Mutational analysis of a minibinder against a PadR family regulator

The target was a PadR family transcriptional regulator from the Terrabacteria group.

Target sequence: MADIRKQIKKGLLEIAVLDLLLEDDSYGYVIIQKLKEYSDGIFDLKEGTLYPILYRLEDSKYIESYWKTMNELRSKPRKYYKITNEGRKVFSEILEDYNFITGGLNSILNRRKEGKGV

Starting binder sequence: SSELLARAARAFLAFDRRTRDDEDFDEGEDPEADARDRVSRLVEDLQAYLGGDDFSDEEVLEIILEVLEEGPEDEEEFFDSVFERLRERLAARQ

All structures and binding effects described here were computed, and would have to be confirmed by experiment.

(1) The first round introduced D16M and F25D into the binder. Asp16 in helix 1 grazed target Gly48 and Pro52, while loop residue Phe25 lay against target Lys9, Lys10, Leu13, Thr49 and Ile53. The pair was predicted to improve binding, and the variant became the reference, the design to which further mutations were applied. Met16 packed against target Pro52, and Asp25 formed a salt bridge with target Lys6. Either the nonpolar contact or the charge pair could have outweighed the lost aromatic packing.

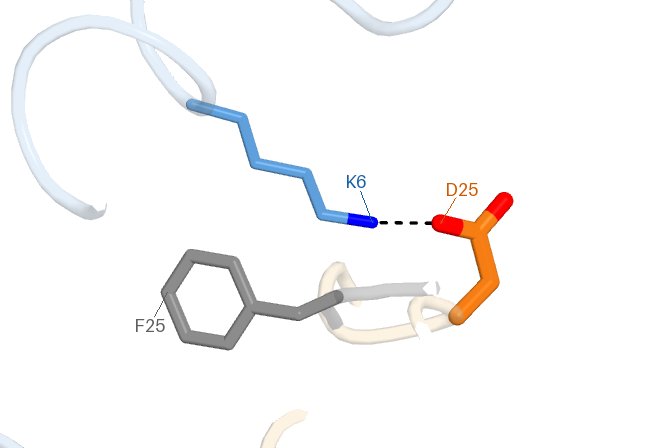
F25D near target Lys6, with the old binder overlaid on the new pose (old side chain gray, new side chain orange, target residues blue). In every panel, a dashed line is a polar contact in that particular model; the discussion ignores those that don't recur across predictions.

(2) F79L and D80N altered helix 4, where Phe79 contacted target Trp67 and Lys79, and Asp80 touched target Lys76 and formed salt bridges with target Arg74 and Arg78. Predicted affinity decreased, and the reference was kept. The variant could not be placed reliably on the target, so its contacts offered no explanation.

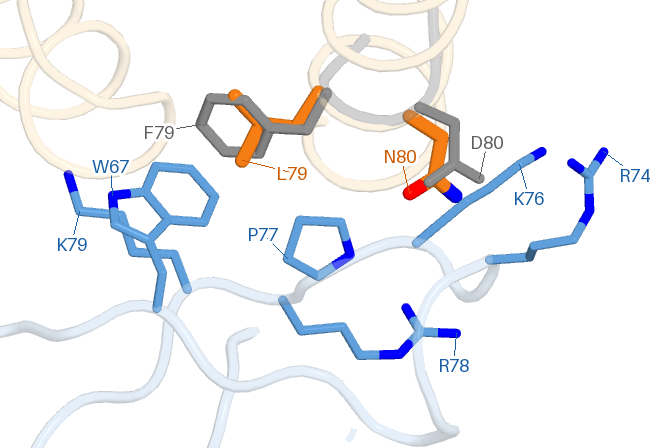
F79L and D80N with target Trp67, Arg74, Lys76, Arg78 and Lys79.

(3) E75Q changed a helix 4 glutamate that rested on target Tyr51 and made a backbone hydrogen bond to target Glu47, bringing the two acids close together. The mutation was predicted to be beneficial and was carried forward. Gln75 kept both interactions and also packed against that glutamate. An amide of similar size probably relieved the repulsion while preserving the fit.

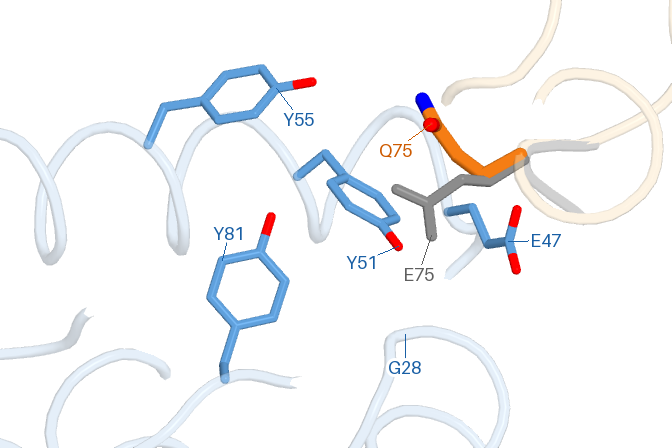
E75Q with target Glu47, Tyr51 and Tyr55.

(4) L46V shortened a helix 2 side chain that touched target Trp67. It was predicted to be neutral and was not adopted. Val46 made no stable target contact, and binder Leu42 also lost the tryptophan. New hydrogen bonds, from binder Asp45 to target Trp67 and from binder Gln75 to target Tyr51, may have compensated.

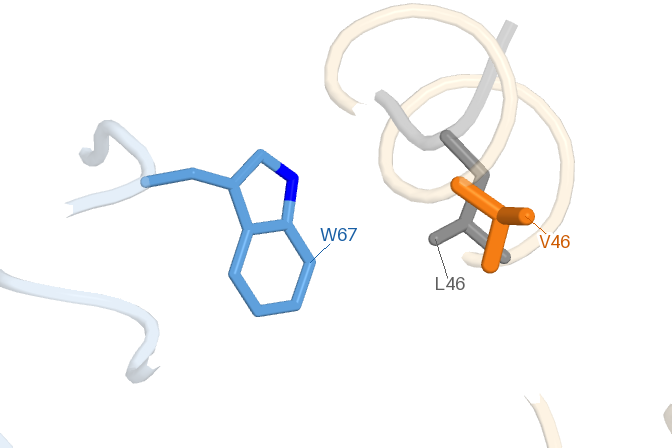
L46V with target Trp67.

(5) R20Y and R87W replaced a loop arginine lying against target Gly48 and a helix 4 arginine that only brushed target Ser75, Lys76 and Pro77. The variant scored below the reference and was discarded. Tyr20 reached target Tyr51, Pro52 and Tyr55, and Trp87 met target Pro77. However, binder Met16 lost target Gly48 and Pro52, and binder Asp21 lost target Leu45, suggesting that the added bulk displaced useful packing.

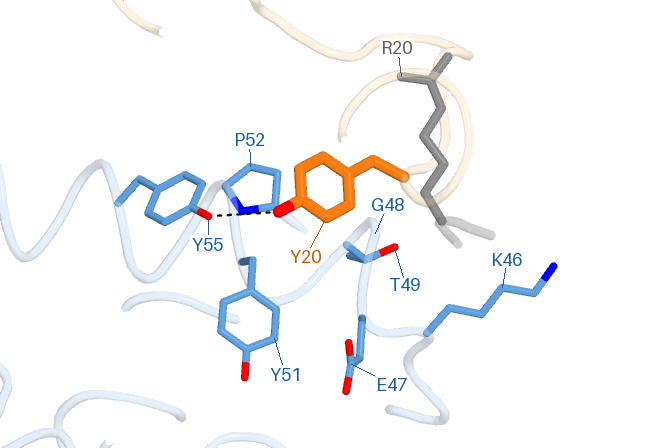
R20Y with target Gly48, Tyr51, Pro52 and Tyr55.

(6) F79Q and D80T were made in helix 4. In the reference, Phe79 contacted target Trp67 and Lys79, while Asp80 touched target Lys76 and paired with target Arg78. The mutations were predicted to impair binding severely, and neither was kept. Gln79 still touched the tryptophan and Thr80 still touched target Lys76, but their other partners were lost, as was the backbone hydrogen bond between binder Thr19 and target Gly48. These losses probably contributed, although the two mutations could not be judged separately.

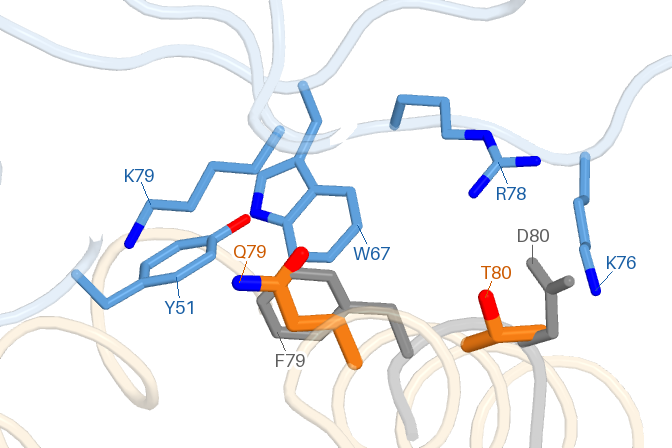
F79Q and D80T with target Trp67, Lys76, Arg78 and Lys79.

(7) D21N and D74S neutralized two loop residues. Asp21 had packed against target Leu45 and Lys46 and hydrogen-bonded to target Lys46 and Thr49, whereas Asp74 sat near the like-charged target Glu47. Predicted affinity increased, and the variant became the reference. Asn21 preserved the old contacts and added a hydrogen bond to the backbone of target Asp44, as an amide can donate where a carboxylate cannot. Ser74 hardly contacted target Glu47, and binder Glu76 no longer lay close to that acid. The extra bond, reduced repulsion or both may have been responsible.

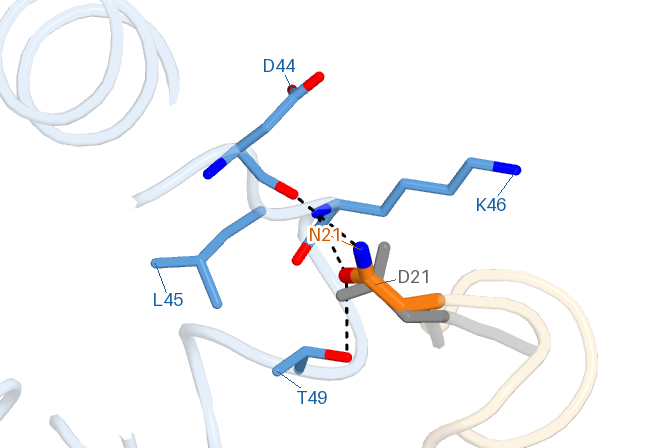
D21N with target Asp44, Leu45, Lys46 and Thr49.

(8) D26T and Y49A replaced a loop aspartate salt-bridged to target Lys10 and a helix 2 tyrosine resting on target Trp67 and Pro77. The variant was expected to be a weaker binder and was set aside. Thr26 made only marginal contact with the lysine, and Ala49 reached the tryptophan but not the proline. Losing the charge pair, the ring's packing or both plausibly explained the decline.

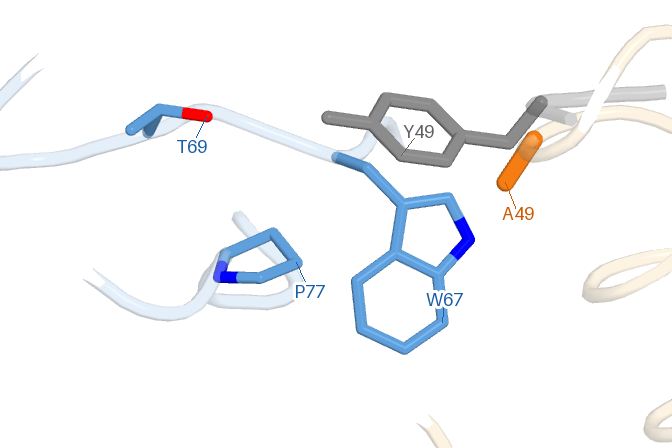
Y49A with target Trp67, Thr69 and Pro77.

(9) E76D and F79H modified helix 4, where Glu76 formed a salt bridge with target Arg78 and Phe79 lay against target Trp67. This variant scored above the reference and replaced it. Asp76 and His79 kept the same partners, so the contacts did not explain the gain. Unlike the leucine and glutamine tried earlier, histidine retained an aromatic ring, but those variants had also lacked binder Asp80.

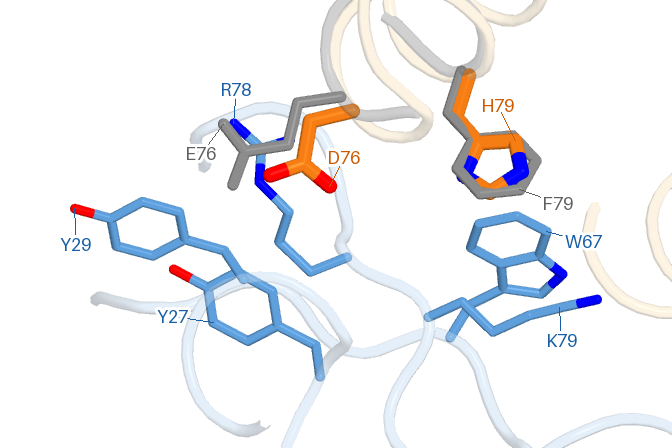
E76D and F79H with target Tyr27, Tyr29, Trp67 and Arg78.

(10) D45E lengthened a helix 2 acid paired with target Lys79, and D80S replaced the helix 4 acid that touched target Lys76 and paired with target Arg78. Predicted affinity was essentially unchanged, and the reference stood. Glu45 kept its salt bridge but approached the like-charged target Glu58, while Ser80 retained only the lysine contact. Pairing between position 80 and the arginine thus appeared dispensable in this combination.

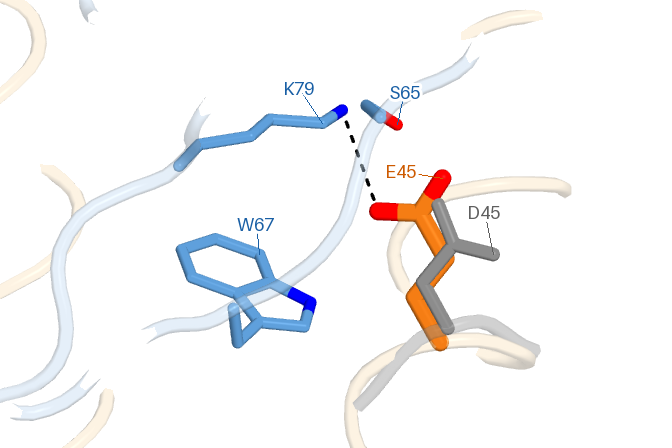
D45E with target Ser65, Trp67 and Lys79.

(11) Q75I and E77D both fell in helix 4. Gln75 contacted target Glu47 and Tyr51, whereas Glu77 had no consistent target partner. The pair was predicted to be neutral and was not retained. Ile75 reproduced the packing and the backbone hydrogen bond, and Asp77 remained unengaged, suggesting that position 75 did not require an amide.

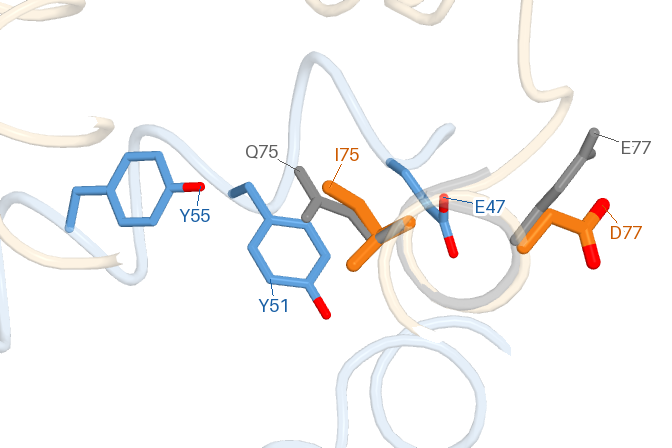
Q75I and E77D with target Glu47, Tyr51 and Tyr55.

(12) D45E was next combined with G52A. Asp45 paired with target Lys79, and loop residue Gly52 had no lasting target contact. The variant scored level with the reference, which was kept. Glu45 held the salt bridge and gained a hydrogen bond to target Trp67, while Ala52 stayed out of contact. The acid's proximity to target Glu58, along with lost packing by binder Phe12 and Leu46, may have cancelled any benefit.

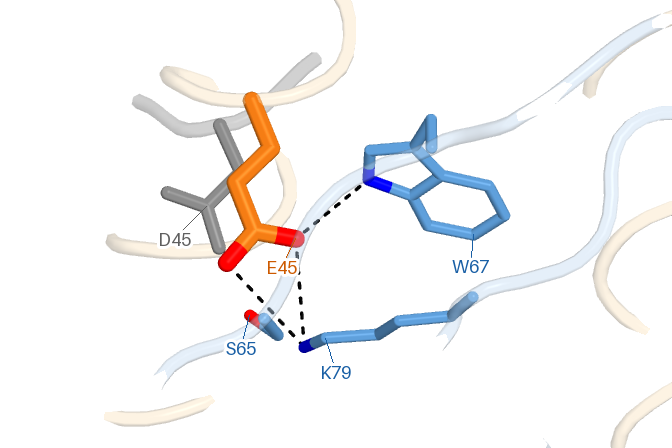
D45E alongside target Ser65, Trp67 and Lys79.

(13) Q75I and D80S were applied together, replacing the glutamine on target Glu47 and Tyr51 and the aspartate on target Lys76 and Arg78. The combination was predicted to be deleterious and was dropped. Ile75 kept the existing contacts, and Ser80 exchanged its salt bridge for hydrogen bonds to target Arg78 and the backbone of target Pro77. Binder Leu42, Tyr49 and Asp76 lost packing against target Trp67, Pro77 and Arg78, respectively. Since each mutation had appeared in a neutral pair, the cost may have come from this wider rearrangement.

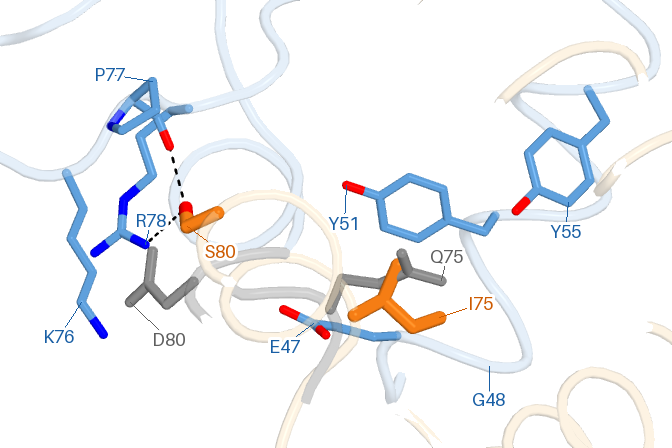
Q75I and D80S with target Glu47, Tyr51, Lys76, Pro77 and Arg78.

(14) This round combined T19Y with D80S. Thr19 in helix 1 shared a backbone hydrogen bond with target Gly48, and Asp80 engaged target Lys76 and Arg78. Predicted affinity decreased sharply, and the reference was retained. Tyr19 kept the backbone bond, while Ser80 lost the salt bridge and bonded to the backbone of target Pro77. Binder Met16, Arg20 and Asn21 lost contacts with target Gly48, Thr49 and Asp44, respectively. The large ring may have disturbed its neighbors, although its effect was not isolated.

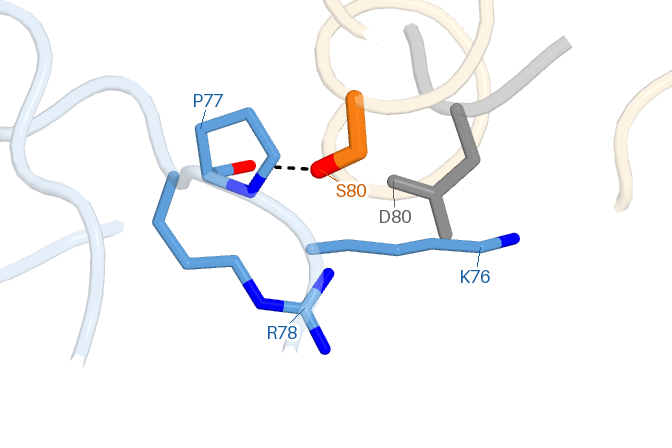
D80S with target Lys76, Pro77 and Arg78.

(15) D24R reversed the charge of a loop residue hydrogen-bonded to target Thr49, and R38K replaced a helix 2 arginine that lay on target Tyr55 and bridged target Glu58 and Asp59. The variant was expected to be a much weaker binder and was rejected. Arg24 found no stable partner, Lys38 lost the bridge to target Glu58, and binder Met16 and Thr19 lost their hold on target Gly48. A positive charge may have been unsuitable in a loop facing target lysines, and lysine may have spanned two acids less readily than arginine.

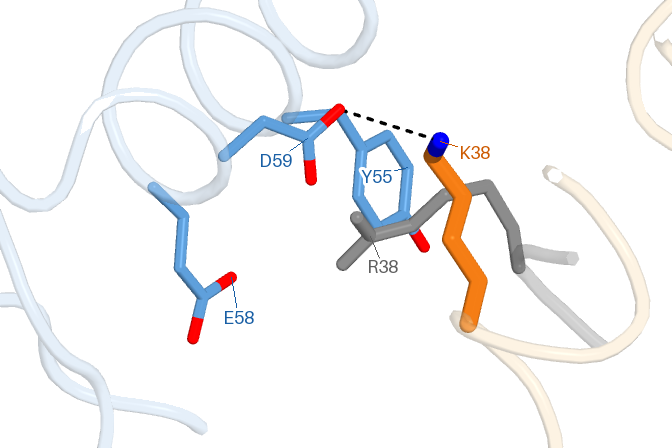
R38K with target Tyr55, Glu58 and Asp59.

(16) Q75I was tested alone at the helix 4 site contacting target Glu47 and Tyr51. It was predicted to be neutral, and Gln75 stayed. Ile75 made the same packing contacts and backbone hydrogen bond, supporting the inference that E75Q had helped by removing a charge.

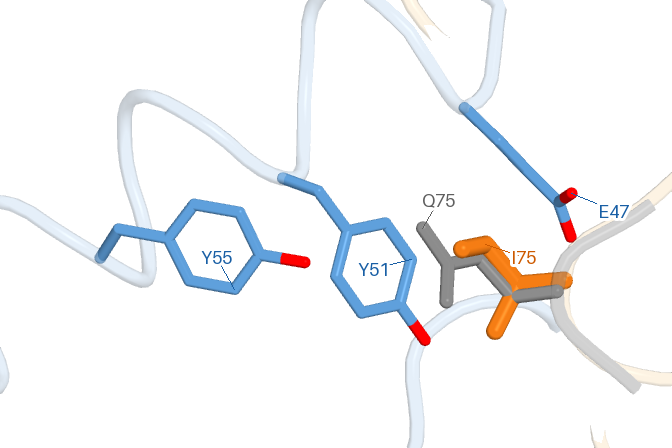
Q75I with target Glu47, Tyr51 and Tyr55.

The best design was the reference established in round 9, which carried D16M, D21N, F25D, D74S, E75Q, E76D and F79H. It scored far above the starting design, and its interface was predicted with confidence.

Final binder sequence: SSELLARAARAFLAFMRRTRNDEDDDEGEDPEADARDRVSRLVEDLQAYLGGDDFSDEEVLEIILEVLEEGPESQDEFHDSVFERLRERLAARQ

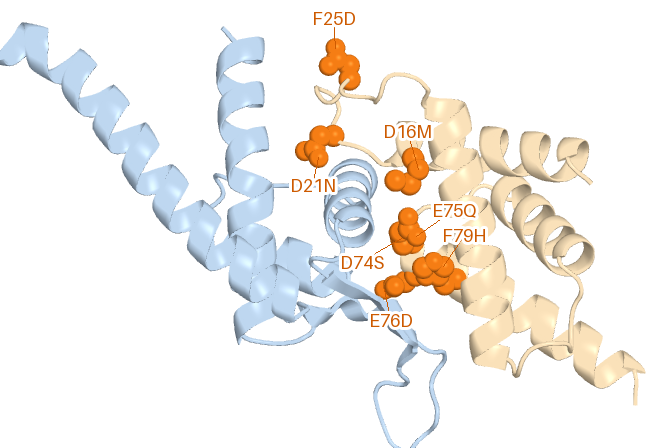
The final complex, with the target in pale blue, the binder in pale orange and side chains that differ from the start as orange spheres.

Overall, the predictions favored a binder that surrounded target Trp67 with nonpolar or aromatic side chains (Leu42, Leu46, Tyr49, His79 and Phe83). They also favored a close fit along target residues 44 to 52, through nonpolar Met16, the Thr19 backbone, and hydrogen-bonding Asn21 and Asp24. Complementary charges completed the preferred interface: binder acids at 25, 26 and 45 met target Lys6, Lys10 and Lys79, those at 76 and 80 met target Arg78, and binder Arg38 met target Glu58 and Asp59. Near target Glu47, uncharged residues were preferred at binder position 75 and possibly 74. The predictions disfavored variants with bulky rings at 19 or 20, arginine at 24 with lysine at 38, or threonine at 26 with alanine at 49, as well as most variants lacking Asp80. Because these mutations were tested in pairs, their individual costs remained uncertain.